# Nanobody substitutions against ribonuclease VapC

The starting design is a 113-residue nanobody whose three binding loops (CDRs) sit against a largely acidic patch of its target, ribonuclease VapC from Cyanophyceae. Every structure and outcome here is computed, not measured.

Target sequence: MSYLLDTNILTAILKKNEQITNKLEEVDFIGQEVFISRIAYYESKRGLIYANATRQLSELNEVCTNYKILFLDNLEIFERACEIHLDLKRRGNRLEDADILIAATAIAHGLILVSHDSDMQRVPGISLEDWLQTES

Starting nanobody: DVQLVESGGGLVQPGGSLRLSCAASESIFRYRSMAWYRQGPGEQRELVAVIGKSGRTRYADSVKGRFTISRDNAKNMVYLLMSNLRPEDTAVYYCNRNENGPWGQGTQVTVSS

Backbone model:
Amino acid sequence: MSYLLDTNILTAILKKNEQITNKLEEVDFIGQEVFISRIAYYESKRGLIYANATRQLSELNEVCTNYKILFLDNLEIFERACEIHLDLKRRGNRLEDADILIAATAIAHGLILVSHDSDMQRVPGISLEDWLQTES
Amino acid sequence: DVQLVESGGGLVQPGGSLRLSCAASESIFRYRSMAWYRQGPGEQRELVAVIGKSGRTRYADSVKGRFTISRDNAKNMVYLLMSNLRPEDTAVYYCNRNENGPWGQGTQVTVSS
Repeated sequence: MSYLLDTNILTAILKKNEQITNKLEEVDFIGQEVFISRIAYYESKRGLIYANATRQLSELNEVCTNYKILFLDNLEIFERACEIHLDLKRRGNRLEDADILIAATAIAHGLILVSHDSDMQRVPGISLEDWLQTES
Repeated sequence: DVQLVESGGGLVQPGGSLRLSCAASESIFRYRSMAWYRQGPGEQRELVAVIGKSGRTRYADSVKGRFTISRDNAKNMVYLLMSNLRPEDTAVYYCNRNENGPWGQGTQVTVSS
């Protein structure tokens, strides 16, 4: 199994969320691959710059050095993104372009998207897991 | 960019021992399990041993009881102590995060009389 981390999961890593940290350790130990989208890096970094969060900016760079990065360098990603956008628009649903591109990256690479954003469930053909979901 | 440098290989007789070392650039150990792999002549690369950031370990069946993986997080080092070596252990040994590549140069272990 291989995973792509969404922006909200990357944020949880930077905040030292115990649930995410433990899940990542288990996935890593059993040899399952974890990828980070360059788009998730962009979204995380712009928020940290706005907040003047110098320490977390440094930690973001360390995290991204330790995991494999996926880029918008494959035409199939954009073909999937166009299909997702059309399907959502026809159904009257809306998703930001960054989220569409992240979802398209996961689909094009055959990855499970890890996200806490329930709106991602609307994406046709997505494999989705929420590692922040807790049992009450 | 993370750099991984393997060392400690050599020629050894059957039944002998070797200790492999893997030096990693700083901070890699805060996030990742580390592993040793090997690739024999004409064979696919195979996983040999894994050590998690918490220190738990697992081994390929072919090396259980003979090999010991360990890590020193303060020095960014991973080790593979190989005991009771057999000719079939002859391979290039690679250290990496517990993932498929990228690969360093590796270190050659040759077990021969």

Numbering runs sequentially along each chain, without an antibody scheme. CDR1 (including positions 27–33) meets target D28 and the helix around E62 and N66. CDR2 (50–58) covers target E25, E26 and F29, while CDR3 (97–101) reaches target backbone and K68.

Each trial alters the current lead, initially the starting design, and its substitutions are carried forward only if it becomes the new lead.

## Trial 1: Y31→R, R32→P, S33→R

Q: In CDR1, Y31 hydrogen-bonds to target E59, R32 forms a salt bridge with target D28, and S33 hydrogen-bonds to D28. How does the variant compare with the current lead?

A: Its predicted affinity falls far short, and no reliable pose emerges. Proline cannot keep the salt bridge, and arginine may crowd position 33.

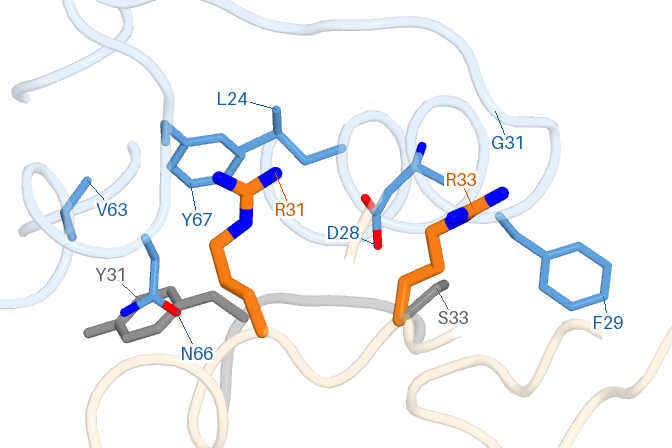
Y31→R and S33→R overlaid on the earlier pose near target D28, F29 and N66, with old side chains gray, new ones orange and target residues blue. Only one of the repeated predictions is pictured each time, with dashes for its possible hydrogen bonds; the discussion ignores those that don't recur across predictions.

## Trial 2: G52→N, N98→R

Q: G52 grazes target F29, and N98 hydrogen-bonds to the backbone of target D28 and F29. How is the bound state affected?

A: Its predicted stability is essentially unaltered. N52 bonds to target E25, while R98 keeps the F29 bond and meets target G31. Hydrogen bonds lost elsewhere may offset these gains.

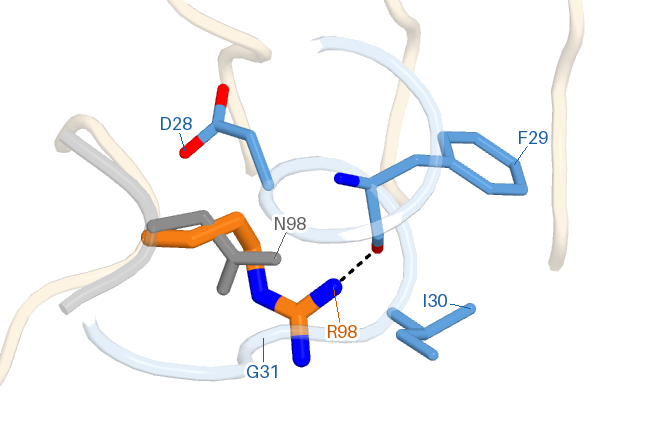
N98→R beside target D28, F29 and G31.

## Trial 3: I28→L, R56→V

Q: I28 brushes target N66, while R56 pairs with target E26 and rests on F29. Is the binder improved?

A: It appears not; predicted binding worsens sharply, with no dependable pose. Valine lacks arginine's reach and charge, a plausible cause, though I28→L may contribute.

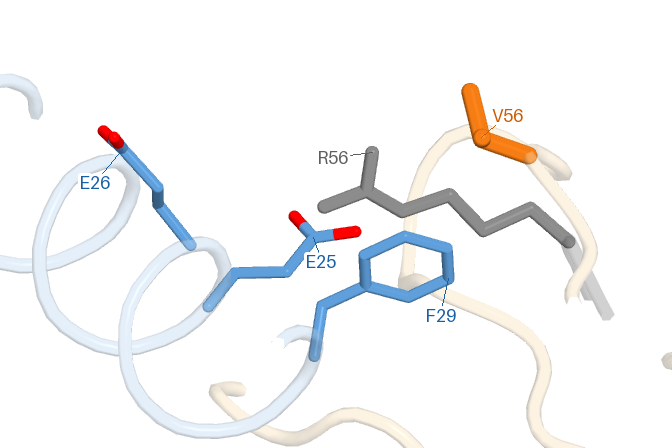
R56→V near target E25, E26 and F29.

## Trial 4: S33→I, T57→K

Q: S33 bonds to target D28 through backbone and side chain, and T57 skims target F29. How does the variant's affinity compare?

A: It is predicted to fall well below the current lead's. I33 keeps the backbone bond and reaches F29, and K57 stays peripheral, but Y31, R97 and N98 lose hydrogen bonds. The branched isoleucine may push the surfaces out of register.

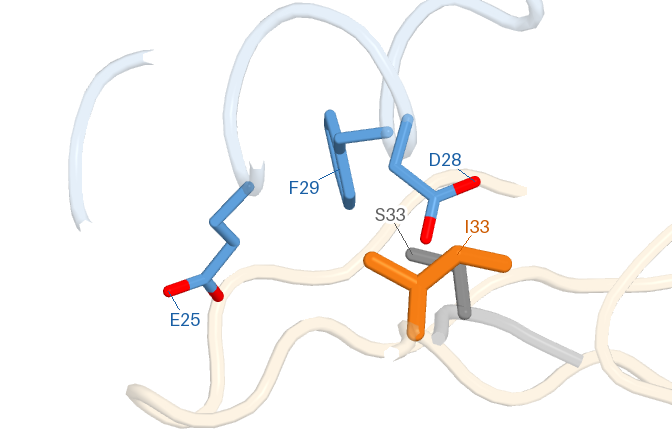
S33→I near target E25, D28 and F29.

## Trial 5: R32→N, T57→V

Q: R32 lies against target D28, N66 and Y67, whereas T57 hardly meets target F29. What happens to the bound state?

A: It is strongly destabilised in the prediction, and the pose becomes uncertain. Short, neutral asparagine probably cannot link D28 to the N66 backbone as arginine does.

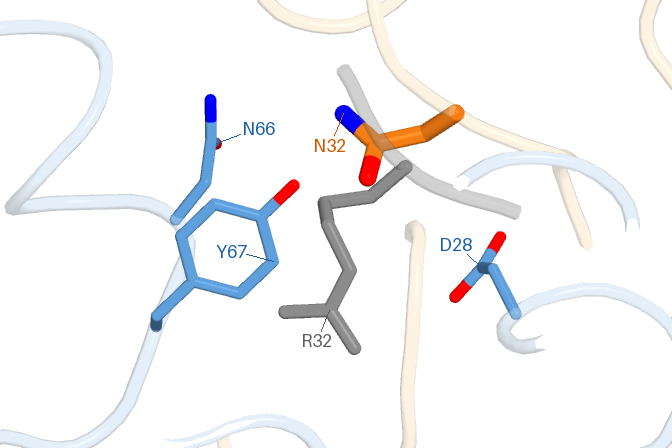
R32→N near target D28, N66 and Y67.

## Trial 6: N98→R, E99→N

Q: In CDR3, N98 bonds to the backbone of target D28 and F29, and E99 leans on target K68. Does the binder improve?

A: It appears not; predicted binding hardly changes. N99 gains hydrogen bonds to target G31 and K68, but R98 gives up the D28 bond and R58 its bond to F29, perhaps an even trade.

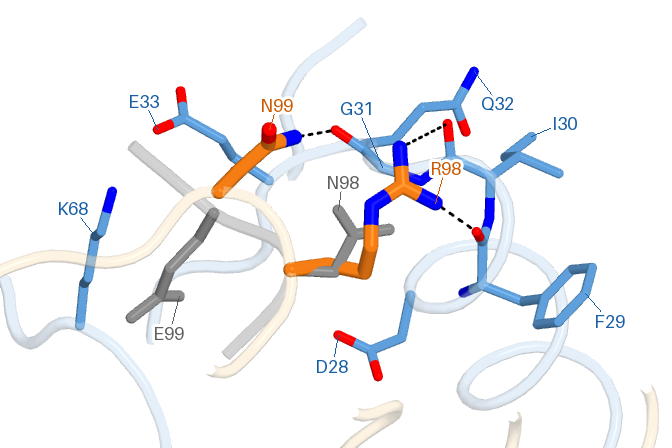
N98→R and E99→N near target F29, G31 and K68.

## Trial 7: S27→N, S33→A

Q: S27 rests against target E62, and S33's hydroxyl bonds to target D28. How does the variant compare?

A: It outperforms the current lead in predicted affinity and replaces it. N27 only brushes target E62 and N66, while A33 retains the backbone bond to D28. The hydroxyl seems dispensable, but the contacts do not explain the gain.

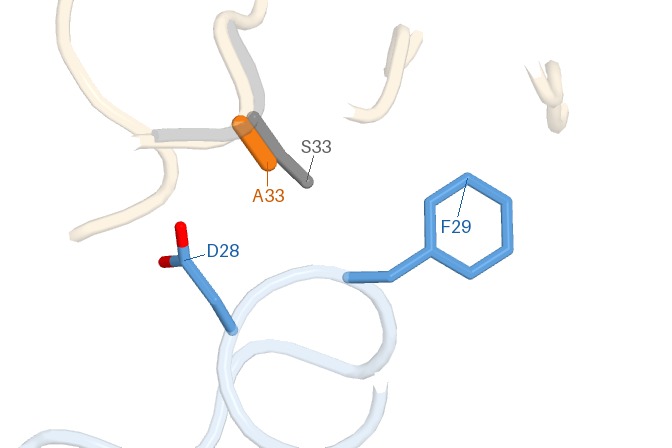
S33→A beside target D28 and F29.

## Trial 8: R32→P, S54→R

Q: R32 bridges target D28 and N66, and S54 bonds to target E25 through backbone and hydroxyl. What is the impact on the bound state?

A: It is predicted to be greatly destabilised, with no trustworthy pose. Losing R32 is again a likely cause, and arginine may be too long for position 54.

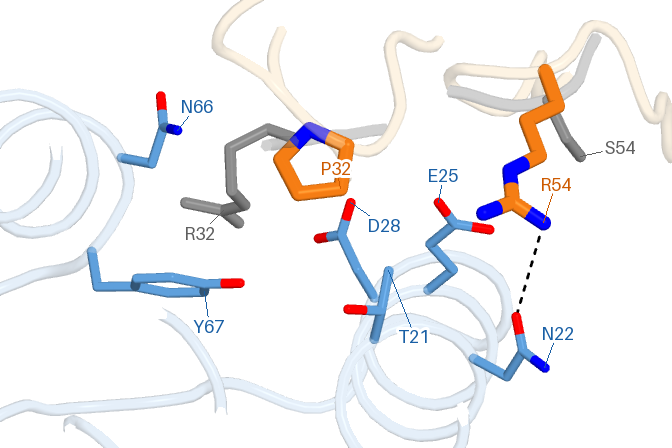
S54→R and R32→P near target E25, D28 and N66.

## Trial 9: Y31→N, N98→H

Q: Y31 now bonds to target E62 and lies along V63 and N66, while N98 holds the backbone of target D28 and F29. Is the binder improved?

A: It appears not; predicted binding worsens. N31 merely grazes D28, H98 bonds to target F29 and G31, and R32 leaves target Y67. CDR1 may loosen without adequate compensation.

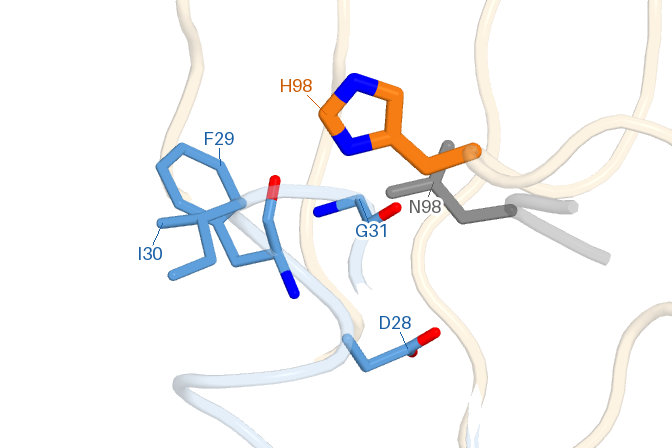
N98→H near target F29, I30 and G31.

## Trial 10: N98→G, E99→V

Q: N98 bonds to the backbone of target D28 and F29, and E99 touches target K68, close to the like-charged E33. How does the variant compare?

A: Its predicted affinity falls short. V99 rests on target G31 and E33, but G98 loses both bonds and R97 releases target N66. Those losses probably outweigh any relief from charge repulsion.

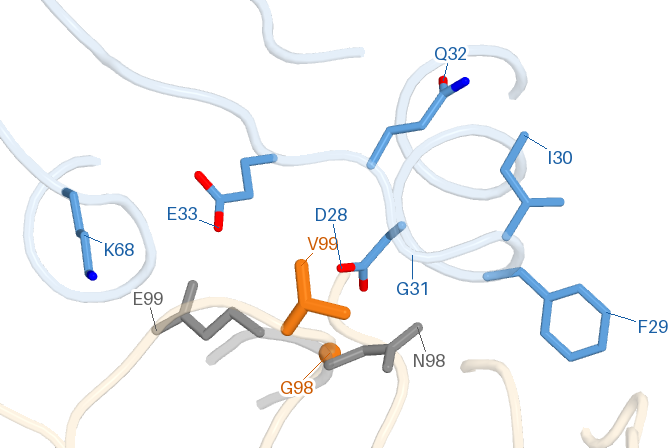
E99→V and N98→G near target D28, G31, E33 and K68.

## Trial 11: Y31→G, N98→R, E99→D

Q: Y31 lies along target E62, V63 and N66, N98 bonds to target D28 and F29, and E99 meets target K68. How does the bound state respond?

A: It is predicted to be stabilised, making this the current lead. R98 contacts target F29 and G31, and D99's backbone bonds to K68. Binder G31 makes little contact, while R30 trades its salt bridge with target E59 for a backbone bond to N66 and leaves the like-charged K16. Glycine may let CDR1 resettle, though no substitution is isolated.

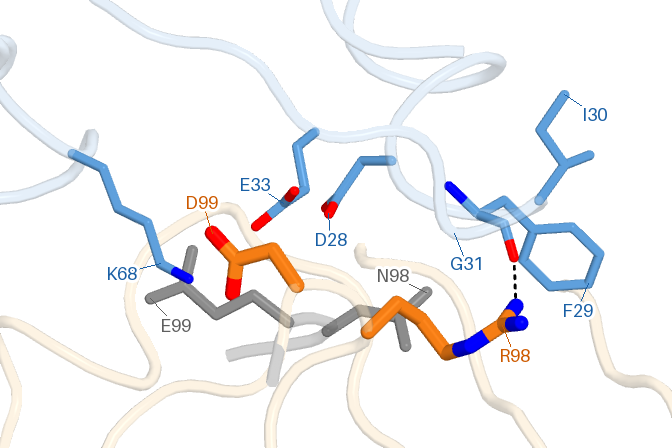
N98→R and E99→D near target F29, G31, E33 and K68.

## Trial 12: N27→I, T57→S, R98→N

Q: N27's backbone now bonds to target N66, T57 skims target F29, and R98 contacts F29 and G31 on the target. Does the binder improve?

A: It appears not; predicted binding weakens. N98 regains its bond to target D28 and S57 stays peripheral, but I27 shifts to target T65, and R30 and R32 lose contacts with N66. A looser hold there may be responsible.

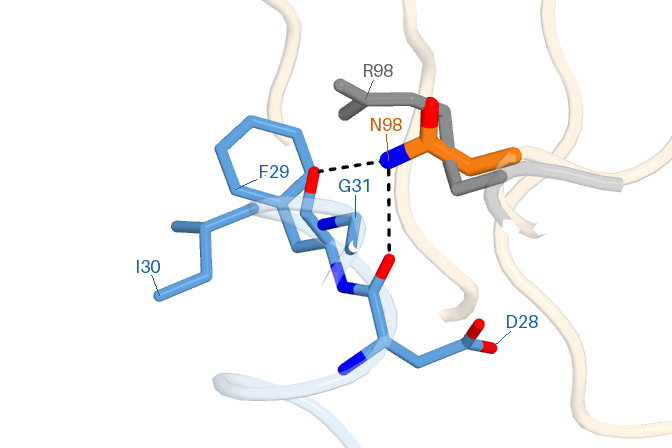
R98→N beside target D28, F29 and G31.

## Trial 13: K53→S, G101→V

Q: K53 lies against target E25 without a salt bridge, and G101 has no lasting target contact. How does the variant compare?

A: It is predicted to outperform the current lead and takes its place. S53 hydrogen-bonds to E25, and S54 recovers a backbone bond to it that was lost in trial 11. Short polar groups seem to suit this carboxylate, though V101, still without steady contact, could help indirectly.

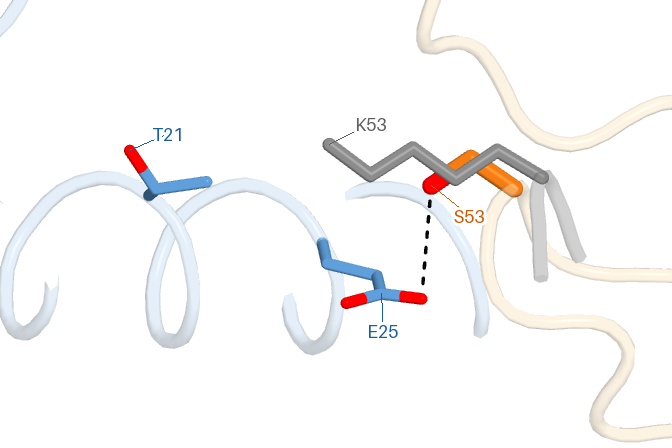
K53→S near target T21 and E25.

## Trial 14: R56→Q, D99→N

Q: R56 rests on target F29, and D99 touches target E33 and bonds to K68. What is the effect on the bound state?

A: It is markedly destabilised in the model. Q56 still covers F29, but N99 loses K68, and N27 and R30 lose their bonds to target N66. Aspartate's attraction to lysine may help position this lead.

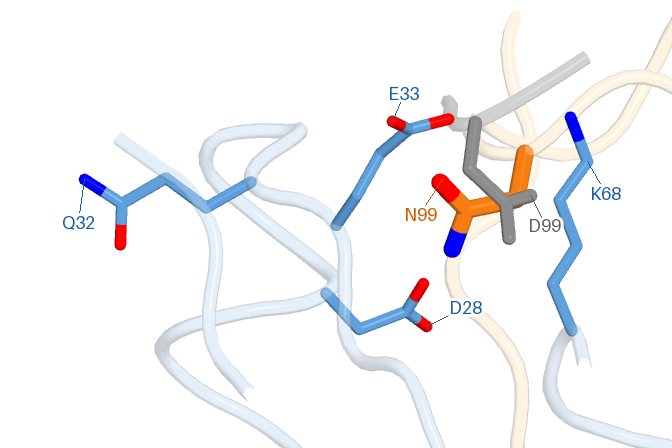
D99→N near target Q32, E33 and K68.

## Trial 15: I51→G, R97→I

Q: I51 just reaches target F29, and R97 bonds to the backbone of target N66. Is the binder improved?

A: It appears not; predicted binding is far worse. Neither new residue keeps steady contact. Isoleucine's side chain cannot donate a hydrogen bond, and glycine may weaken CDR2's support.

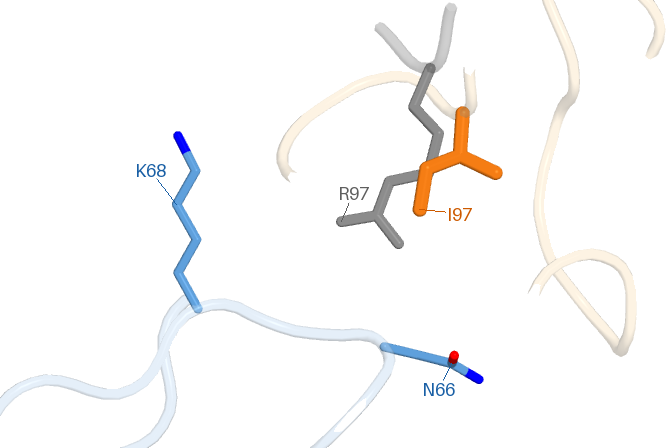
R97→I near target N66 and K68.

## Trial 16: A33→F, R56→L

Q: A33 sits against target D28, and R56 against target F29. How does the variant compare?

A: Its predicted affinity falls far short, and no credible pose is found. Phenylalanine probably overfills position 33, while leucine removes a positive charge facing an acidic helix.

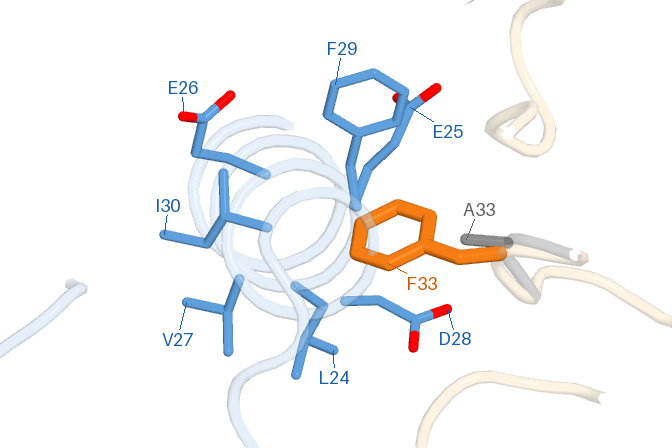
A33→F overlaid on the earlier pose near target E25, D28 and F29.

## Trial 17: N27→S, S54→K, D99→N

Q: N27 bonds to target N66, S54 to target E25, and D99 to target K68. How does the bound state fare?

A: It is predicted to be severely destabilised. K54 gains a salt bridge with E25, but N99 moves from K68 to target G31, and S27 and R30 lose the bonds to N66. The new ion pair apparently cannot repay those losses.

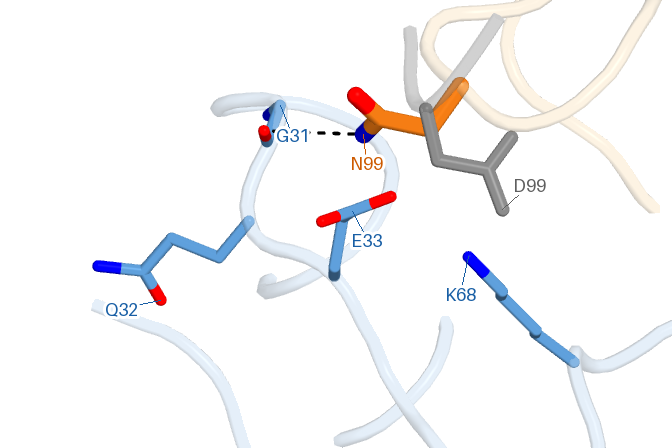
D99→N near target G31, E33 and K68.

## The resulting design

The trial 13 design is the best overall, with a confidently modelled interface and far better predicted binding than the start. It carries S27→N, Y31→G, S33→A, K53→S, N98→R, E99→D and G101→V.

Final nanobody: DVQLVESGGGLVQPGGSLRLSCAASENIFRGRAMAWYRQGPGEQRELVAVIGSSGRTRYADSVKGRFTISRDNAKNMVYLLMSNLRPEDTAVYYCNRRDNVPWGQGTQVTVSS

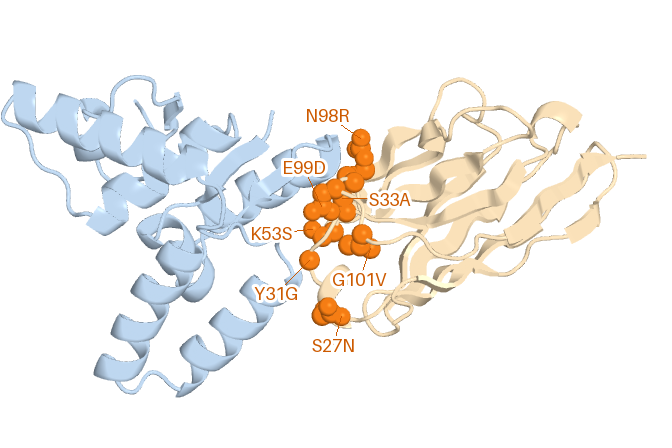
The final complex, with the target pale blue, the binder pale orange and side chains that differ from the start as orange spheres.

## What this target wants

Because substitutions come in groups, individual preferences are inferences. In CDR1, the predictions favor R32 spanning target D28, N66 and Y67, a small residue at 33 against D28, and backbone bonds from 27 and 30 to N66, accompanied by glycine at 31.

In CDR2, they favor serines at 53 and 54 for target E25, with V50, R56 and R58 covering target F29. In CDR3, they favor arginines at 97 and 98 bonding to target backbone, and aspartate at 99 beside target K68.

They argue against bulk at 33, long basic residues at 54, replacing R32, R56 or R97, and neutralising D99 in the final design. Even on this acidic patch, added positive charge seems to matter less than preserving the hydrogen bonds around target D28 and N66.